# Substitutions in a minibinder against a DUF296 domain-containing protein

The target is a DUF296 domain-containing protein from Bacteroidota.

Target sequence: MLSTVGEVKNYVIIFAKGDEAVSGMTEFAQKYNVKSGHYQAIGDALHIELGWFDYKRKEFLVIDVDSSEVTSFTGDLVWYKNKPVAHTHMTTSLRDGSVKGGHLLQLIVGPTLEVFVTVEPTPLYKKLDEEFNAGLIDPDLKK

Starting 63-residue binder: GKSFFDFRRRVLIVEFPPELAAELRELIRSLRREGASFREMLEGLEQFERDHGVDLLIEFWRR

Predicted structure:
Amino acid sequence: MLSTVGEVKNYVIIFAKGDEAVSGMTEFAQKYNVKSGHYQAIGDALHIELGWFDYKRKEFLVIDVDSSEVTSFTGDLVWYKNKPVAHTHMTTSLRDGSVKGGHLLQLIVGPTLEVFVTVEPTPLYKKLDEEFNAGLIDPDLKK
Amino acid sequence: GKSFFDFRRRVLIVEFPPELAAELRELIRSLRREGASFREMLEGLEQFERDHGVDLLIEFWRR
Repeated sequence: MLSTVGEVKNYVIIFAKGDEAVSGMTEFAQKYNVKSGHYQAIGDALHIELGWFDYKRKEFLVIDVDSSEVTSFTGDLVWYKNKPVAHTHMTTSLRDGSVKGGHLLQLIVGPTLEVFVTVEPTPLYKKLDEEFNAGLIDPDLKK
Repeated sequence: GKSFFDFRRRVLIVEFPPELAAELRELIRSLRREGASFREMLEGLEQFERDHGVDLLIEFWRR
């Protein structure tokens, strides 16, 4: 039984004020050659763009959020069209305690965001799904 | 040199043993709660290494 063909690696990424987290995650994946990873985070944001995917229009409806506290932040790193893609869903709390959430399009960090990443040894890849006009993980793809 | 100026925008990347994940998370959250500077964060991680007898793989990444 090959239970340890590769080794899981664990990282924490600490983003500072002004960093953009989505591009930061894909840059991390490129630099560390991460072909399959998943992550969670907590922190703070100066600005967030969230998307809600409209399946009829096959496009995101964008929600902008100002300064807020990131209360959940989970996602994965896989490769699509030979580039790393960070796919994150999150929630964030506003000053009045209300919560907004969705698909993360952009997050400007401030003062910090801490992302704990687990890197899996088995690569995962995405394929365009025509019905949803979205890249979906296909476990049968080898590249 | 101008490398010091660029130093302010660093991303800190730490590879750690999985059995220490909960303790490392608590350290980082505590330092963040106290308003730790980047230097204080690094000092905290170095103390964590001493306290647990481990070598964390700490890298700085300029953006």

All structures and binding outcomes here are computer predictions from a modelled interface, not measurements.

## 1. I28→Y and R32→L

Both substitutions lie in the binder's first helix. The starting design has no reliable pose, so neither original residue has assignable contacts. The candidate ranks worse. It also lacks a dependable pose, leaving the decline unexplained, and the starting design remains the template, the best design so far.

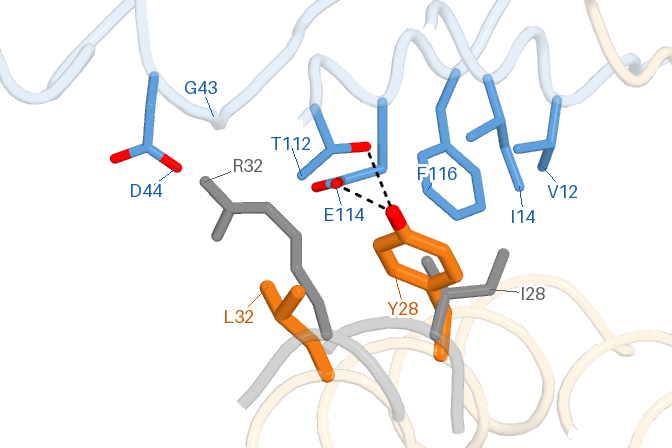
I28→Y and R32→L near target V12, I14, D44 and E114, with old side chains gray, new ones orange and target residues blue. The close-ups each come from a single predicted structure, whose polar contacts are dashed; the description keeps to bonds found in a majority of the models.

## 2. E15→I

A branched hydrocarbon replaces an acid in the binder's first strand, where contacts are still undefined. Predicted binding is unchanged. The pose remains uncertain, and the template stays.

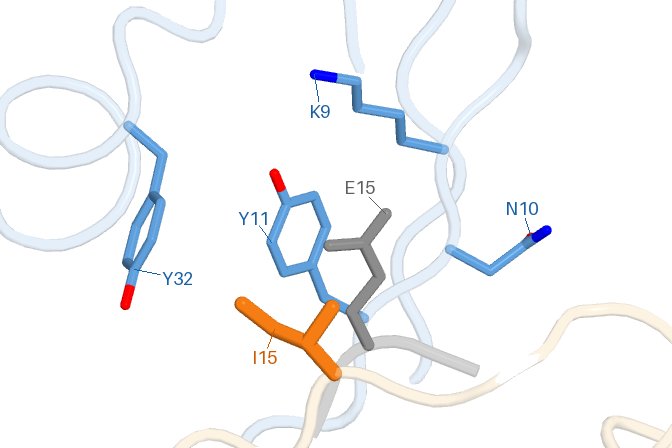
E15→I near target K9, N10, Y11 and Y32.

## 3. I13→V and L45→F

This candidate shortens a side chain in the first strand and adds a ring to the second helix, both at positions without established contacts. It is favored by the calculation and becomes the template. A defined pose emerges: binder V13 sits against target Y11, I13, F28 and Y32, while F45 grazes target I14. Valine plausibly suits this largely aromatic patch, but neither substitution can be credited alone.

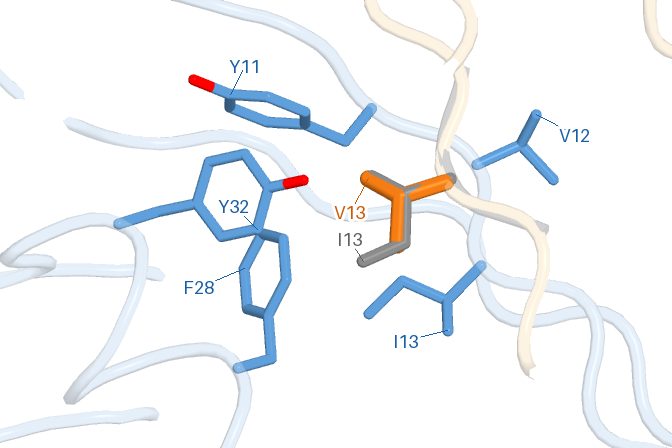
I13→V near target Y11, I13, F28 and Y32.

## 4. V14→W and W61→Y

Binder V14, in the first strand, touches target V12 and pairs with it through backbone hydrogen bonding. W61, in the second strand, lies against target E27, F28 and K31. Predicted affinity is lower, and the template is retained. The pose becomes unreliable, perhaps because tryptophan crowds the paired strands or tyrosine covers the target helix less well.

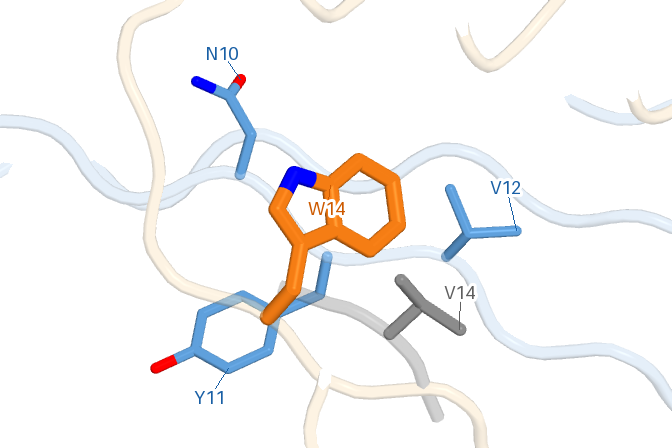
V14→W near target N10, Y11 and V12.

## 5. E15→V

Binder E15 now rests against target Y11. With valine there, the candidate ranks lower and is dropped. No dependable pose remains, suggesting that a short, branched side chain cannot replace glutamate's reach along the ring. The earlier neutral result with isoleucine came from a design with no defined pose to lose.

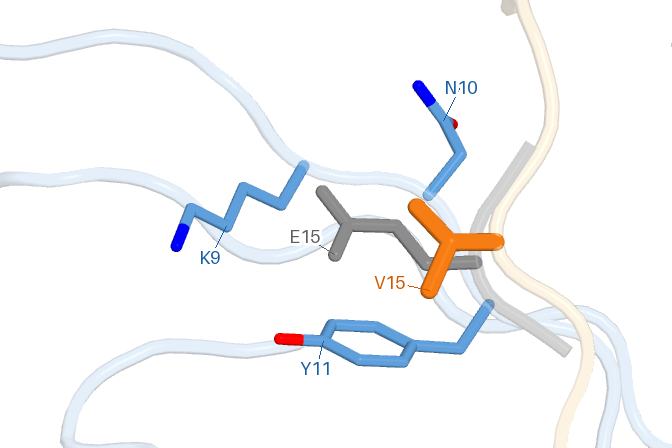
E15→V near target K9, N10 and Y11.

## 6. V11→W and R32→K

Binder V11, in the first strand, contacts target F15, and R32 forms salt bridges with target D44 and E114. The candidate ranks about the same, so the template stands. W11 keeps F15, reaches target G24 and E27, and hydrogen-bonds to D19, whereas K32 only touches target T112. Among other shifts, binder E59 gains a salt bridge to target K31. Gains and losses may cancel.

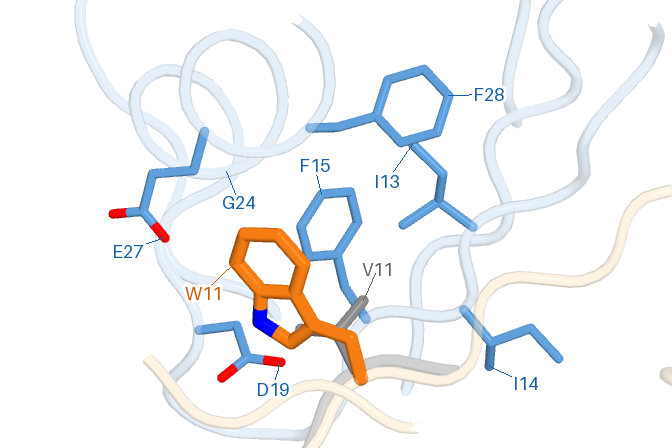
V11→W near target F15, D19, G24 and E27.

## 7. R33→D

This substitution reverses a charge in the first helix, where binder R33 makes no persistent target contact. Predicted affinity holds level, and the template is kept. Aspartate also stays clear of the target, which probably explains the tolerance.

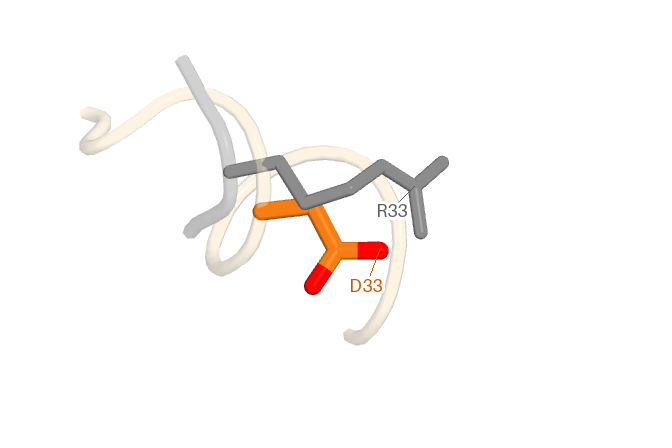
R33→D, with no target residue close enough to draw.

## 8. V13→R

Arginine replaces the binder valine that sits among target Y11, I13, F28 and Y32. The candidate is strongly disfavored by the calculation and is discarded. The complex loses its defined pose, most likely because this hydrophobic patch cannot accommodate a long, charged side chain.

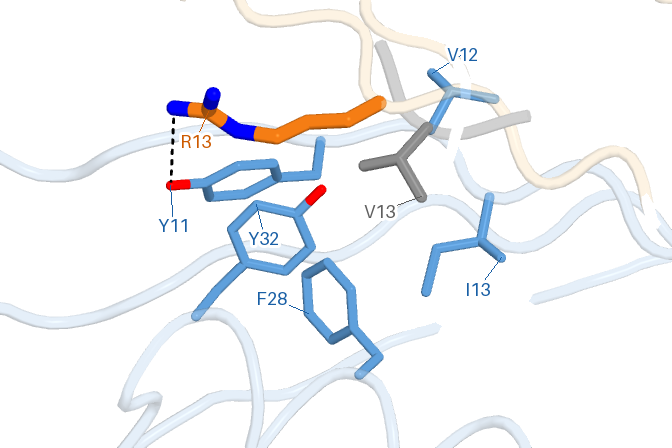
V13→R near target Y11, I13, F28 and Y32.

## 9. I28→V

Binder I28 contacts target V12 and E114 from the first helix. Shortening it leaves predicted binding essentially unchanged, and isoleucine stays. V28 touches target I14 instead, so one nonpolar contact may substitute for another.

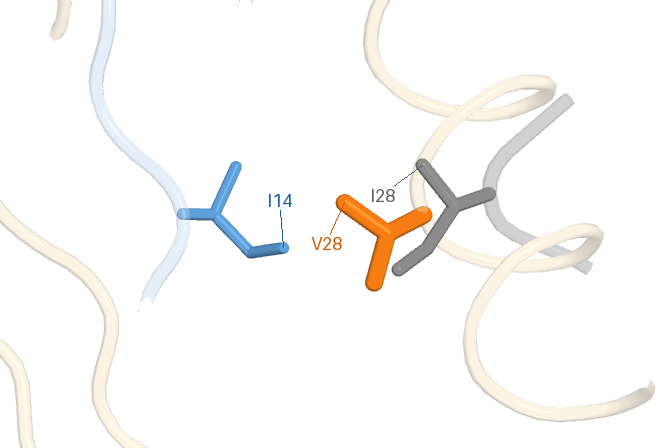
I28→V near target I14, with the old binder laid onto the new pose.

## 10. F45→D and E59→V

Binder F45 brushes target I14, while E59, in the second strand, rests against target Y32 and hydrogen-bonds to it. The candidate ranks far worse and is not carried forward. Its pose is unreliable. Aspartate brings charge near a nonpolar surface and may destabilize the binder's core, while valine cannot make the side-chain hydrogen bond; either could be responsible.

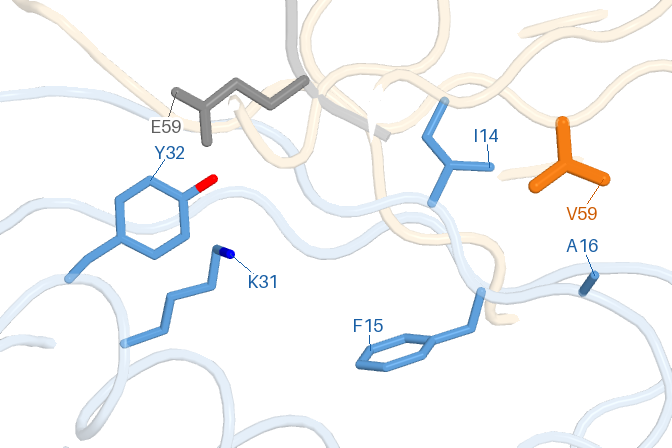
E59→V near target K31 and Y32, with the variant laid onto the earlier design's pose.

## 11. F7→Y

A hydroxyl is added to binder F7, a loop residue that only skims target A16. The ranking is effectively unchanged, as is the template. Y7 finds no lasting partner, consistent with a peripheral position in this pose. Binder E59 again gains a salt bridge to target K31, without evident benefit.

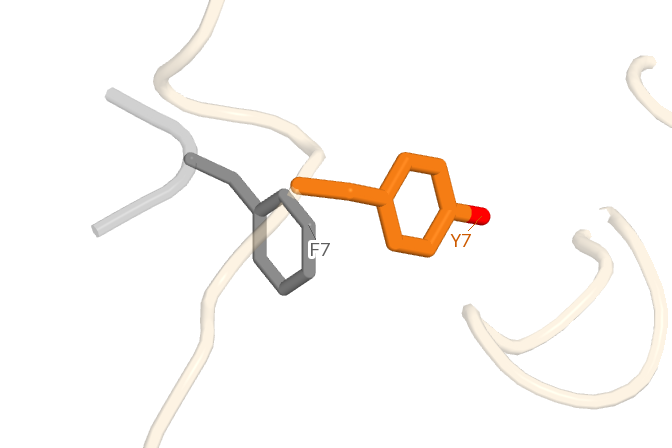
F7→Y, with no target residue close enough to draw.

## 12. F7→Y, R10→N, F16→Y and P18→E

These substitutions span the first strand and its flanking loops. Binder F7 skims target A16, R10 lightly touches I14, A16 and D19, and P18 grazes N10. Binder F16 pairs with the backbone of target N10 and contacts Y11 and F116.

Predicted binding is improved, and all four enter the template. Binder Y7 meets target G18, and binder N10 remains lightly engaged. Y16 preserves the backbone pairing and trades target F116 for V12, while E18 hydrogen-bonds to target N10. That bond may help secure the strand's end, although its contribution is not isolated.

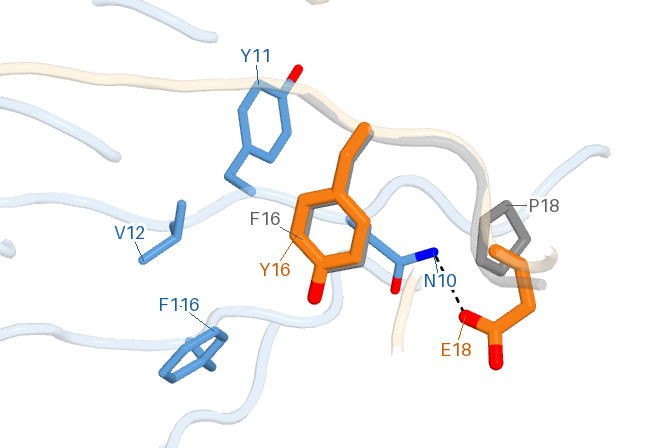
F16→Y and P18→E near target N10, Y11, V12 and F116.

## 13. G1→S and R8→P

Neither G1 nor R8, both in the binder's N-terminal loop region, holds a consistent target contact. The candidate ranks higher and takes over as the template. S1 remains free, and P8 brushes target G18 and D19. Nearby, binder Y7 gains target E20 and S23, and R9 forms a salt bridge with D19, though V13 loses Y11. Proline may stiffen the loop and position its neighbors, but it is not tested separately.

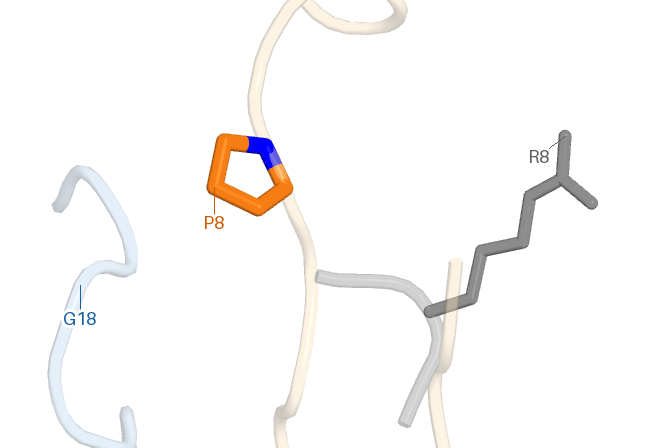
R8→P near target G18, with the old binder laid onto the new pose.

## 14. L12→N and E18→F

Binder L12, in the first strand, contacts target I14 and pairs with its backbone; E18 hydrogen-bonds to target N10. Predicted affinity is much lower, and the template is retained. No reliable pose survives. Asparagine removes hydrophobic cover from I14 and favors strands less, while phenylalanine forfeits a hydrogen bond, so both are plausible causes.

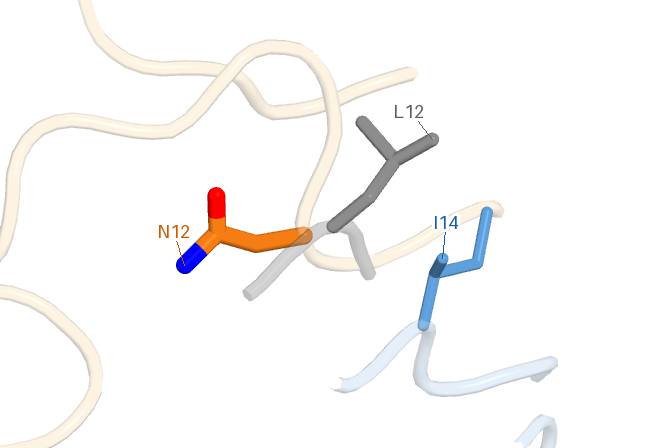
L12→N near target I14.

## 15. R9→Y and V13→I

Binder R9, in the first strand, forms salt bridges with target D19 and E27 and hydrogen-bonds to S23. V13 contacts target I13, F28 and Y32. The candidate ranks far lower and is set aside. Isoleucine keeps valine's partners, but Y9 makes no sustained contact, and binder Y7 loses target E20 and S23. Loss of arginine's polar network is the likelier cause, though extra bulk at position 13 cannot be excluded.

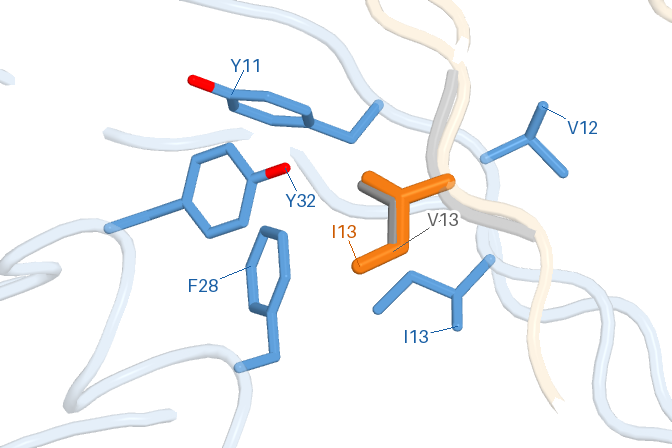
V13→I near target I13, F28 and Y32.

## 16. F4→M

Binder F4 reaches from the N-terminal loop to target helix residues S23 and E27. With methionine, predicted binding is about the same, and the template stays. M4 keeps both partners and adds target T26 and Q30, suggesting that a ring is unnecessary and that broader contact alone offers little.

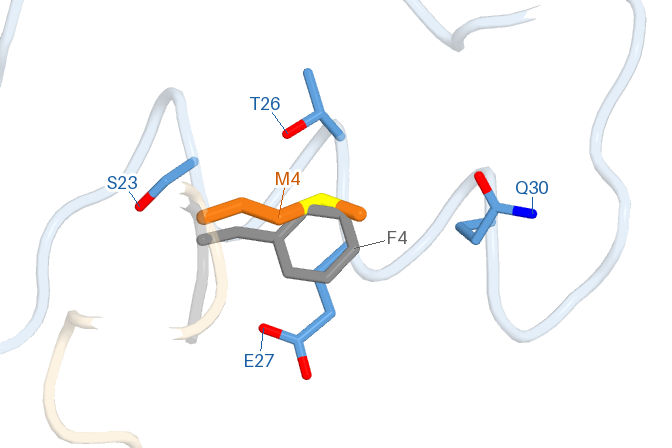
F4→M near target S23, T26, E27 and Q30.

## 17. F38→M

Binder F38, in the second helix, lies against target I14 and A16. The calculation favors methionine, giving a new template. M38 has the same partners, and its flexible chain may fit them more comfortably than a rigid ring. Binder E59 gains a salt bridge to target K31, while R9 loses its bridge to D19 and L12 its packing against I14, so the contacts do not settle the cause.

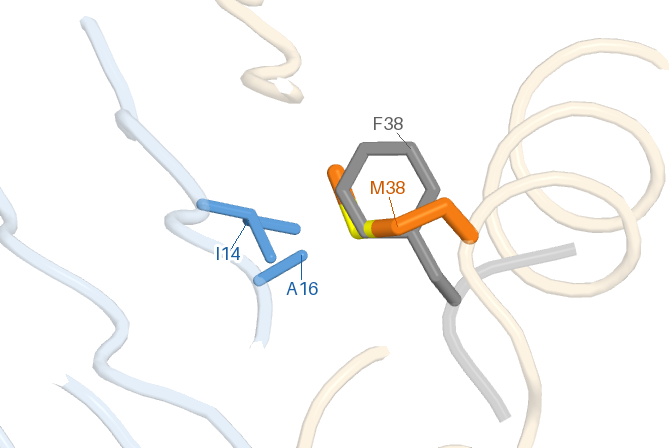
F38→M near target I14 and A16.

## 18. M41→Q and F60→Q

Binder M41 covers target I14 from the second helix, whereas F60, in the second strand, has no stable target contact. Predicted binding is reduced, so neither glutamine is kept. Q41 only grazes I14, Q60 remains unengaged, and binder F4 shifts from the target helix to H47 and I108. Weaker nonpolar cover of I14, or disturbed packing within the binder, could account for the decline.

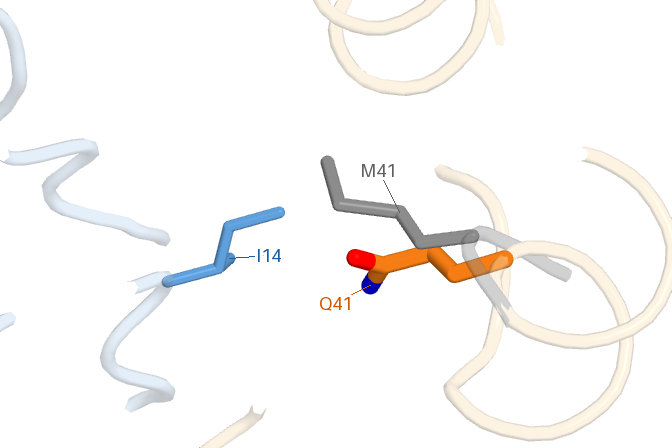
M41→Q near target I14.

## 19. F4→L and R32→K

Binder F4 contacts target S23, T26, E27 and Q30. R32 touches target G43, hydrogen-bonds to T112 and forms salt bridges with D44 and E114. The candidate ranks better and becomes the template. L4 keeps all but Q30, K32 retains only E114, including the salt bridge, and binder I28 gains target I14. Smaller side chains may let the surfaces settle together, but neither substitution is isolated, and the earlier candidate containing K32 showed no gain.

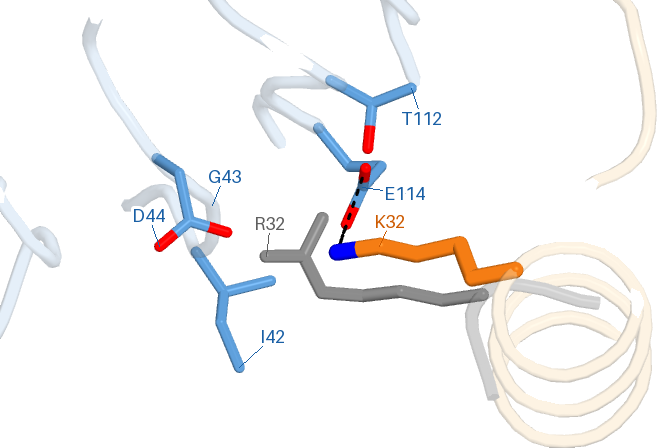
R32→K near target G43, D44, T112 and E114.

## Final design and target preferences

Candidate 19 is the best overall, ranking far above the starting design, with a confidently predicted interface.

Final binder: SKSLFDYPRNVLVVEYPEELAAELRELIRSLKREGASMREMLEGFEQFERDHGVDLLIEFWRR

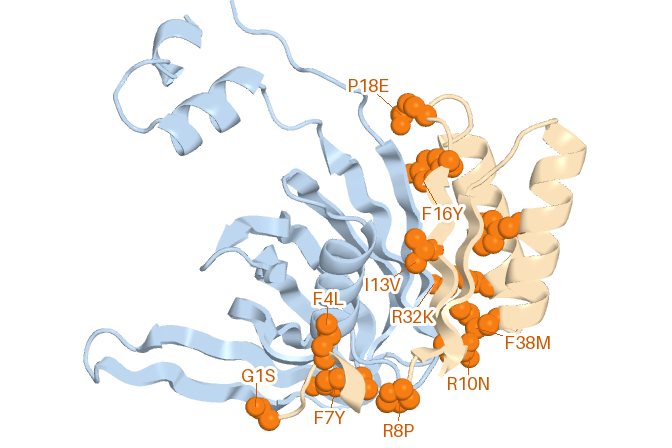
The final complex, with the target pale blue, the binder pale orange and side chains that differ from the start as orange spheres.

The predictions favor an antiparallel strand pairing, in which binder N10, L12, V14 and Y16 hydrogen-bond to the backbones of target A16, I14, V12 and N10, respectively. Nonpolar side chains flank it. Compact V13 meets target I13, F28 and Y32, W61 covers F28 and Y32, and I28, M38, M41 and F45 surround target I14.

At the margins, the favored design matches charges and hydrogen-bond partners: binder R9 with target S23 and E27, E18 with N10, K32 with E114, and E59 with K31 and Y32. Binder positions 4 and 28 tolerate modest nonpolar changes, and position 33 tolerates charge reversal.

The predictions argue against arginine at binder position 13 and valine at 15. Evidence from paired substitutions also cautions against replacing R9, adding bulk at 14, or placing polar residues at 12, 41 and 45, beside target I14.